# Nanobody variants against gamma-glutamylcyclotransferase

The target is gamma-glutamylcyclotransferase from Paraburkholderia.

Target sequence: MTLTTRPDHFLYFAYGSNMCVGRLSAPERAPSTAVICSAYVAGRRLTFDKTSKDGSAKCDCEYTGNATDRVYGVVFEIHGSDKAALDRAEGKGYGYDALDIEVTAPTGPAVMLTYIATNKKAGLRPYDWYKQHVLDGASAANLPGDYISMIAAVESIPDSDDVRSARENAIRC

Starting nanobody, numbered sequentially rather than by an antibody scheme: QLQLVESGGGLVQAGGSMRLSCAASRNIFGYVMGWHRQAPGKQRELVAKIMFRAIVYADSVKGRFTISRDNTKNTVYLQMNSLKVEDTAVYYCAASEPFSEEPYWGQGTQVTVSS

Modelled complex:
Amino acid sequence: MTLTTRPDHFLYFAYGSNMCVGRLSAPERAPSTAVICSAYVAGRRLTFDKTSKDGSAKCDCEYTGNATDRVYGVVFEIHGSDKAALDRAEGKGYGYDALDIEVTAPTGPAVMLTYIATNKKAGLRPYDWYKQHVLDGASAANLPGDYISMIAAVESIPDSDDVRSARENAIRC
Amino acid sequence: QLQLVESGGGLVQAGGSMRLSCAASRNIFGYVMGWHRQAPGKQRELVAKIMFRAIVYADSVKGRFTISRDNTKNTVYLQMNSLKVEDTAVYYCAASEPFSEEPYWGQGTQVTVSS
Repeated sequence: MTLTTRPDHFLYFAYGSNMCVGRLSAPERAPSTAVICSAYVAGRRLTFDKTSKDGSAKCDCEYTGNATDRVYGVVFEIHGSDKAALDRAEGKGYGYDALDIEVTAPTGPAVMLTYIATNKKAGLRPYDWYKQHVLDGASAANLPGDYISMIAAVESIPDSDDVRSARENAIRC
Repeated sequence: QLQLVESGGGLVQAGGSMRLSCAASRNIFGYVMGWHRQAPGKQRELVAKIMFRAIVYADSVKGRFTISRDNTKNTVYLQMNSLKVEDTAVYYCAASEPFSEEPYWGQGTQVTVSS
């Protein structure tokens, strides 16, 4: 089988906290989520500098144009009925835009949905729970060890909102 | 250390079917699992590989062979139908981390297709 979709489904490349299947598949996000494979995008690098309402940094898949740069991630198949909820959870139009991107998958190149930051700020840091979701998702997908080490080295900060921190830490990837 | 053990090989008549199994010593979730084969005097060649739900087949086996996996049993299968004498080879199970160049290999199991 090649990378084709079931009727009324779409492919989605996740490179941040949505690599955590438990987070992505939540009822309020994309409960139809199915894992397809791991993949990468060339000419881009992972950054932690997308702004968010909570004051912390989130991931971006930043264009560099350097052919040796890669963002690794997970390809999911999602039913179209979940698209609106996924867009809302990603803050589409409010710091991320949805667009199609070419990824390199085990079956060859494929074009699919991803979210790219439109609002970034230097000096921000992710919350500890956010970074952990990215790490857990990357580990579950067996992304390259040096890539995972790079993510682990990113400085993160504790989230002072105890309710949010407890909720996010309870998610199983 | 991941260990792989193949089973299910043997002698089969052309046109027949056979299923190979590959048991892994630990969790194979997230690994690229595959089957390769090596006929006498030839190089080892990819037969099929699977990562989650993404599958690749060699052109010579498309439509006749099916790779599948059962993550709860840490096992990968190769269902071989419409077997030809040209399918005679030692079949090897392989496992690798994604984007890795160094797979783990099983010991191999002989498949012999008689005319």

All structures and changes in binding described here are computed predictions, not measurements.

## P98S

The first candidate puts serine in place of the binder's P98, a CDR3 residue that rests against the target's N142. The edit is predicted to weaken binding, so the starting design remains the reference. No reliable pose emerges for the variant, but proline's ring may hold the loop in a shape that flexible serine cannot maintain.

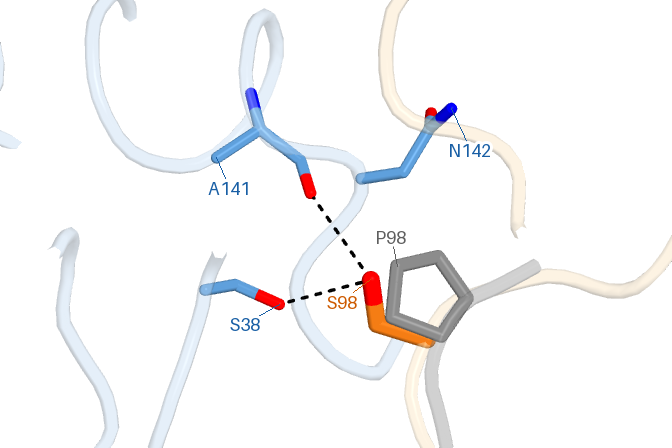
P98S near the target's S38, A141 and N142, with the old side chain in gray, the new one in orange and target residues in blue. Throughout, dashed lines are the polar contacts of just the one model drawn; only those that persist from model to model count as bonds in the text.

## G30N

G30 in CDR1, which only grazes the target's A141 and N142, becomes asparagine. Predicted binding is much stronger, and this candidate becomes the reference. N30 hydrogen-bonds to the backbone of target A140 and lies against N142, to which its own backbone also bonds. The polar amide probably anchors CDR1 at the end of a target helix, something glycine has no side chain to do.

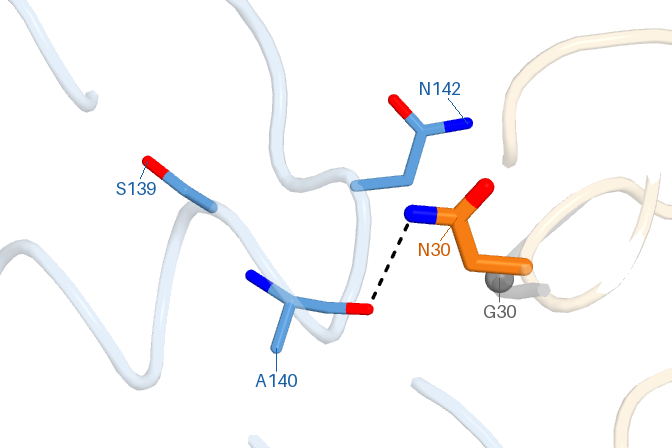
G30N beside the target's S139, A140 and N142.

## K49E

This edit reverses the charge of K49 in CDR2, which donates a hydrogen bond to the backbone of target P106. It is expected to reduce affinity sharply and is dropped. The variant cannot be placed with confidence, so the reason is tentative: a carboxylate may be poorly tolerated near the backbone oxygen of P106.

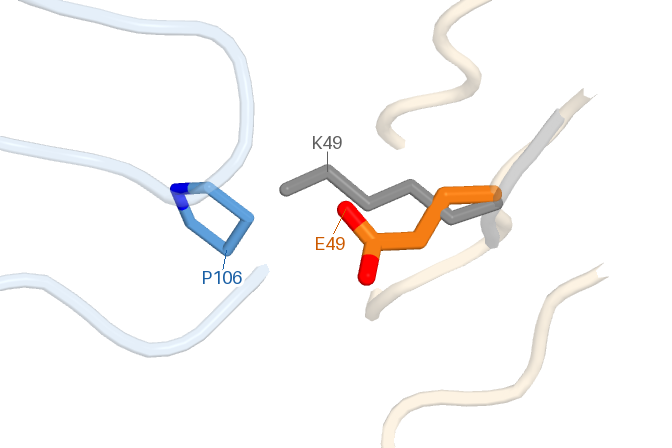
K49E laid onto the reference pose, near the target's P106.

## F29S and F52L

Two binder phenylalanines change together: F29 in CDR1 brushes target A140, while F52 in CDR2 covers V35, I36 and C37 on a target strand. The pair is predicted to be very harmful, and the reference stands. S29 makes no lasting contact, L52 misses V35, and the binder's N30 loses its hydrogen bonds. Poorer coverage of the strand and a loosened CDR1 could both contribute.

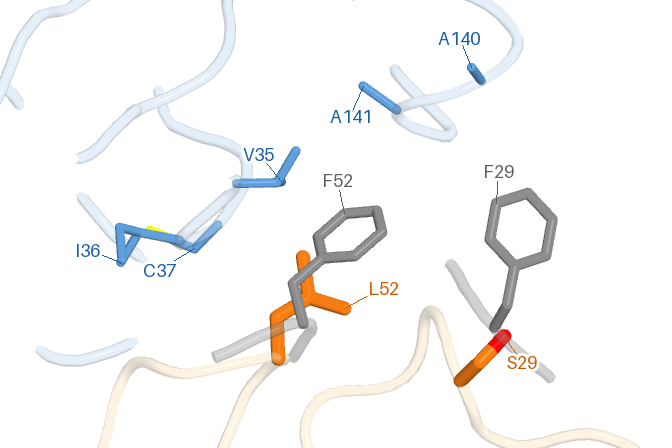
F29S and F52L with the target's V35, I36, C37, A140 and A141.

## M51E

Glutamate replaces M51, a CDR2 residue lying against the target's C37 and S38. The edit is predicted to strengthen binding and joins G30N in the reference. E51 keeps that packing and adds hydrogen bonds to the backbone and side chain of S38, although the binder's K49 loses its bond to target P106. Glutamate appears to offer a reach like methionine's while also satisfying polar groups on the strand.

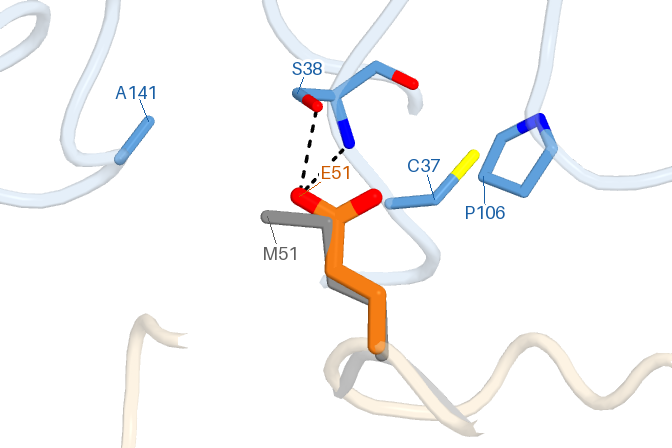
M51E among the target's C37, S38, P106 and A141.

## E51Y and P98Y

Tyrosines replace the binder's E51, which bonds to target S38, and P98, which now touches S38 and N142. Predicted binding is far weaker, so neither is kept. The pose shifts: both rings meet target P106, Y98 takes over hydrogen bonding to S38, and the binder's N30 loses its hold on A140 and N142. The added bulk plausibly moves CDR1 off the helix, though the blame cannot be assigned to one edit.

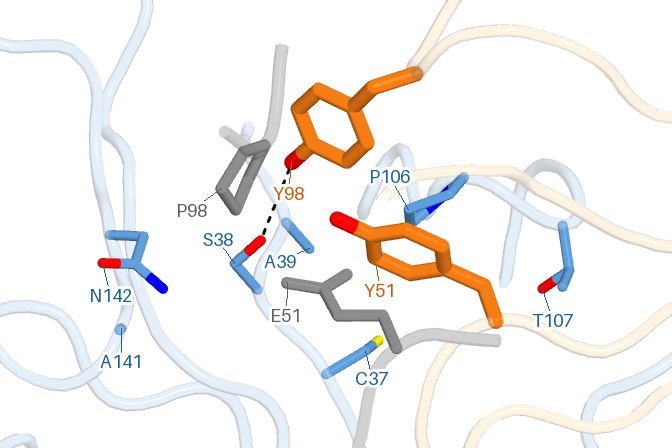
E51Y and P98Y with target residues including C37, S38, P106 and N142.

## K49L and E97K

This candidate changes the binder's K49, now only skimming target P106, and E97 in CDR3, which leans on target N142. Together the edits are expected to enhance affinity, and both enter the reference. L49 and K97 make much the same contacts as their predecessors. Elsewhere, binder N30 gains a hydrogen bond to N142, while binder V32 and A54 settle against target P106 and T107, respectively. The benefit may come indirectly from a closer fit, and neither edit can be credited alone.

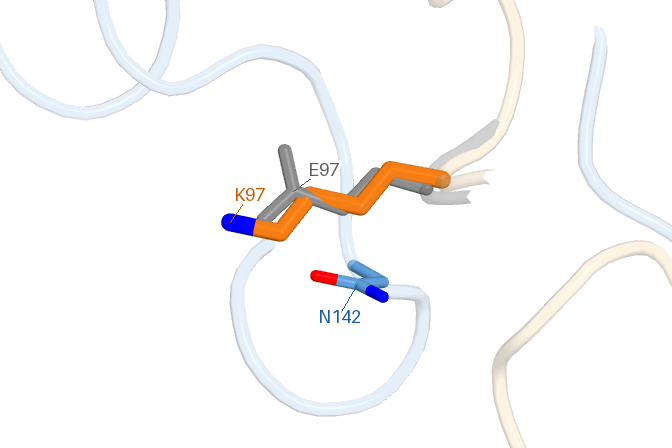
E97K next to the target's N142.

## P98L

Leucine takes the place of the binder's P98, which sits against target S38 and N142. This is predicted to weaken binding greatly, so proline stays. L98 contacts target P144 instead, the neighboring F99 leaves S38, and the new contacts of binder V32 and A54 disappear. As with serine, the likely cost is a loop shape that depends on proline.

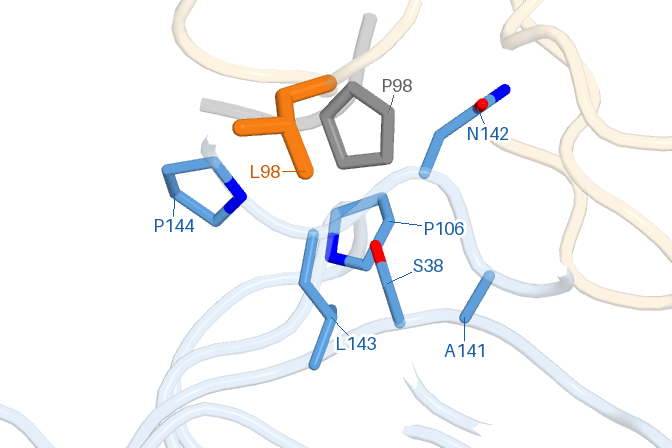
P98L with target residues including S38, N142 and P144.

## F52H

The binder's F52, which in this reference spans target V35, I36, C37 and A141, becomes histidine. Affinity is expected to fall, and the edit is set aside. H52 holds only V35 and I36, and binder N30 loses part of its grip on N142, although binder R53 gains a salt bridge to target E77. A smaller, more polar ring probably suits this hydrophobic patch less well.

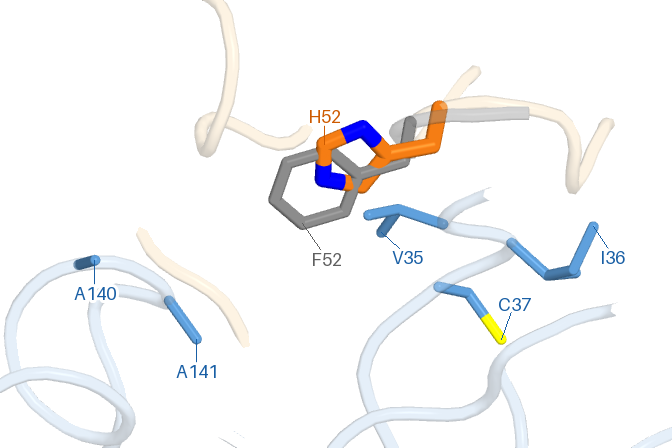
F52H facing the target's V35, I36, C37, A140 and A141.

## N30R and Y31E

Both edits fall in CDR1, where N30 hydrogen-bonds to target A140 and N142, and Y31 has only a glancing contact with N142. The candidate is predicted to bind much more weakly and is not carried forward. R30 bonds to the backbone of target S139 in place of asparagine's partners, while E31 stays peripheral. Arginine may be too long to reproduce those bonds, but an effect of E31 cannot be excluded.

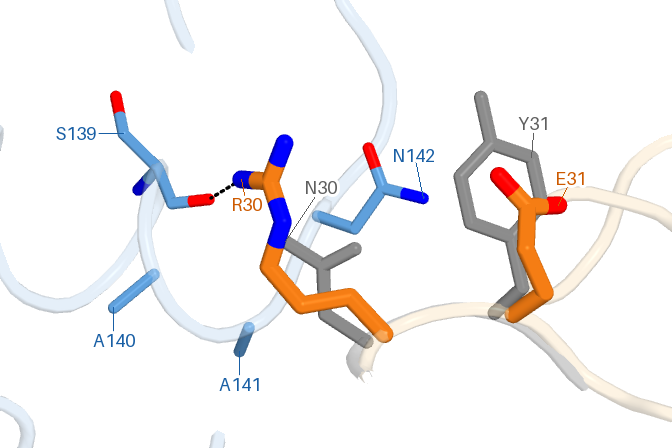
N30R and Y31E alongside the target's S139 through N142.

## V56I

V56 in CDR2, in contact with the target's M1 and T107, grows to isoleucine. The edit is predicted to be harmless but no real help, so the reference keeps valine. I56 touches the same residues, suggesting that the extra carbon fits without finding anything new.

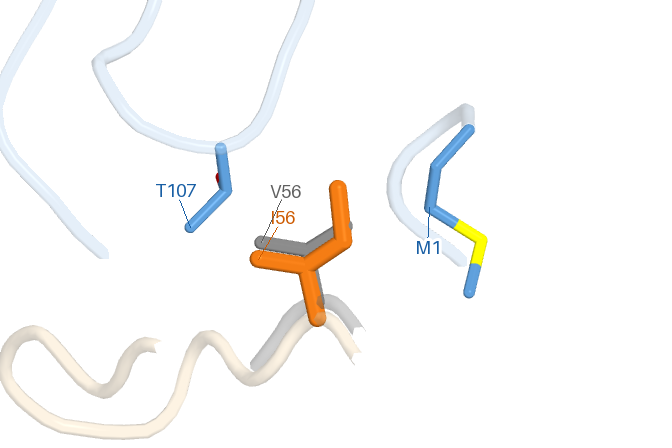
V56I with the target's M1 and T107.

## F52M

Methionine replaces the binder's F52 over target V35, I36, C37 and A141. A large loss of affinity is expected, and phenylalanine is retained. M52 keeps all of those contacts except V35, and binder N30 loses its side-chain bond to N142. Hydrophobicity alone seems insufficient here, perhaps because a flexible chain cannot cover the patch as a broad ring does.

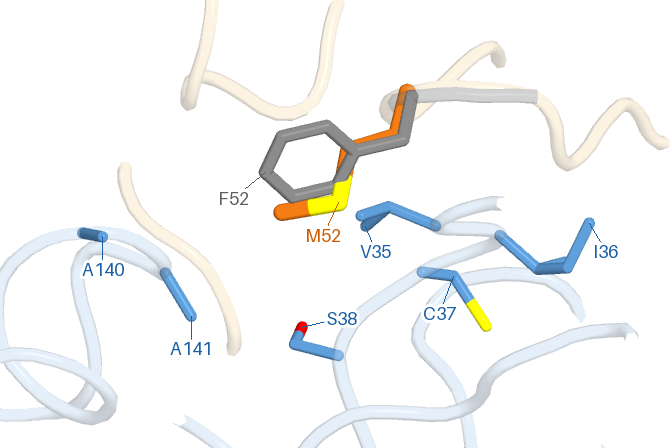
F52M with target residues including V35, I36, C37 and A141.

## A54F

A54 in CDR2 pairs with the backbone of target I36 and nestles against I36, C37 and T107. Changing it to phenylalanine is predicted to be harmful, leaving the reference as it is. F54 keeps the backbone bond and also reaches target L3 and P106, but packing is lost between binder V32 and P106, E51 and S38, and F99 and A105. The ring may win its contacts at the expense of the fit elsewhere.

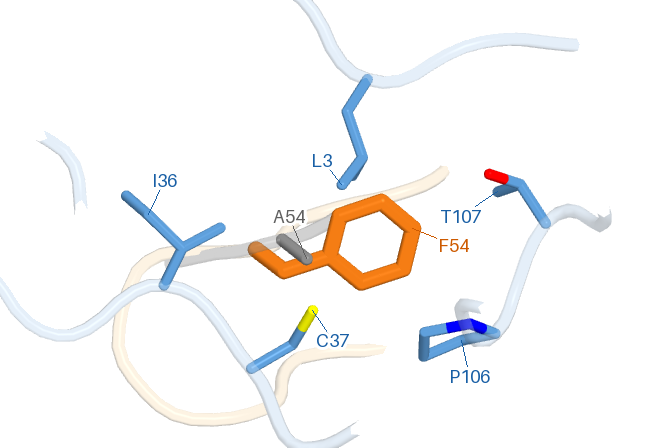
A54F amid the target's L3, I36, C37, P106 and T107.

## E51T

Threonine is tried in place of the binder's E51, which lies along target C37 and hydrogen-bonds to S38. Predicted binding drops steeply, so glutamate remains. There is no dependable pose to inspect, but threonine, though polar, is probably too short to make the same bonds.

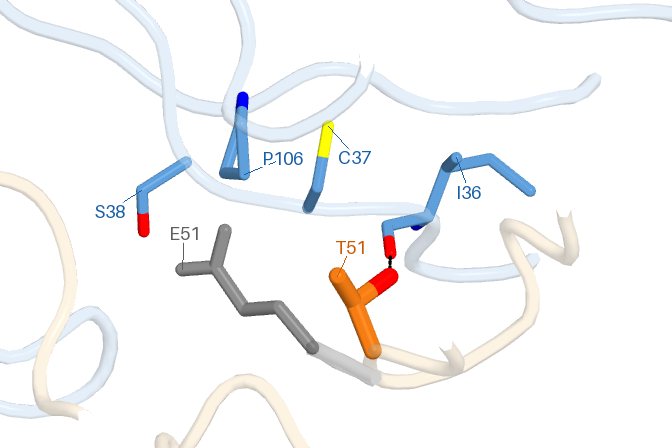
E51T near the target's I36, C37, S38 and P106.

## F52L and V56Q

This candidate alters two CDR2 residues: F52, on the target patch around V35 and C37, and V56, against target M1 and T107. The combination is expected to reduce affinity substantially and is discarded. L52 loses V35 and A141, and Q56 keeps only T107. The edits are not separated, though the missing V35 contact echoes F52M and suggests that losing the ring contributes.

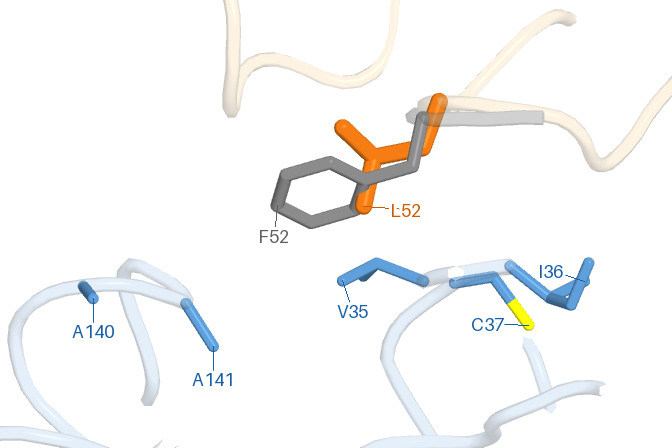
F52L beside the target's V35, I36, C37, A140 and A141.

## E51L

Here leucine replaces the binder's E51, the hydrogen-bonding partner of target S38. The edit is predicted to be severely harmful and is not adopted. The modelled pose is too uncertain to show why. Leucine's side chain cannot bond to S38, and its branching may fit less well than the slimmer chains of glutamate and methionine.

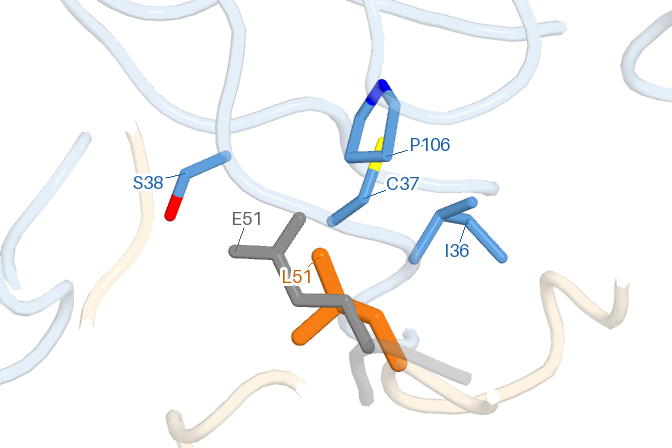
E51L with the target's I36, C37, S38 and P106.

## R53K and P98L

R53 in CDR2 touches target A34, pairs with the backbone of I36 and sits near the like-charged target R6. It becomes lysine, while binder P98, against S38 and N142, again becomes leucine. Predicted binding is much weaker, and the reference is unchanged. K53 keeps the backbone bond, loses A34 and still places a positive charge near R6. The other contact changes repeat those of P98L alone, which could account for the loss.

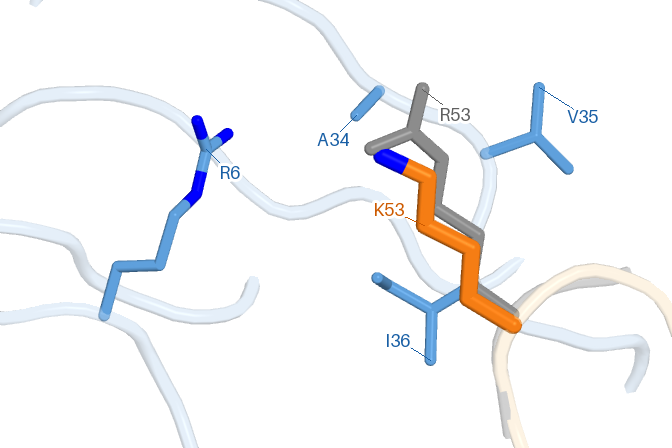
R53K near the target's R6, A34, V35 and I36.

## G30N, K49L, M51E and E97K together

The best design of the series carries these four edits and is predicted to bind far more strongly than the starting nanobody, with a confidently modelled interface.

Final sequence: QLQLVESGGGLVQAGGSMRLSCAASRNIFNYVMGWHRQAPGKQRELVALIEFRAIVYADSVKGRFTISRDNTKNTVYLQMNSLKVEDTAVYYCAASKPFSEEPYWGQGTQVTVSS

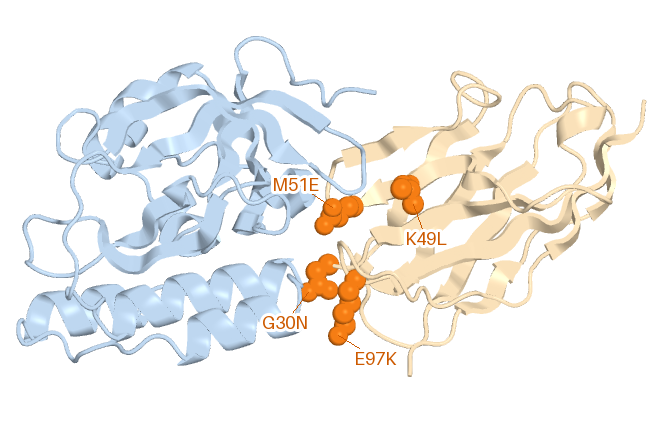
The whole final complex, with the target in pale blue, the binder in pale orange and side chains that differ from the start as orange spheres.

## What the predictions favor

The predictions favor a binder whose CDR2 lies along the target strand from A34 to S38, with the backbones of binder residues 53 and 54 bonded to I36. Position 51 does best with glutamate, long and polar enough to bond to target S38. Position 52 prefers phenylalanine, whose ring spans V35 through C37 and reaches A141. Small alanine is preferred to phenylalanine at 54, while 56 accepts valine or isoleucine.

In CDR1, the favored residue at 30 is asparagine, which bonds to target A140 and N142. CDR3 does best with proline at 98, next to F99, which covers target S38, A39, Y40 and Y72 but is never varied. Binder L49 and K97 are supported only as a pair.

The predictions argue against glutamate at 49, threonine or leucine at 51, flexible or polar substitutes at 52, and replacing proline at 98. They also caution against added bulk, since the larger side chains tried at 30, 51, 54 and 98 find new contacts in candidates that lose established ones.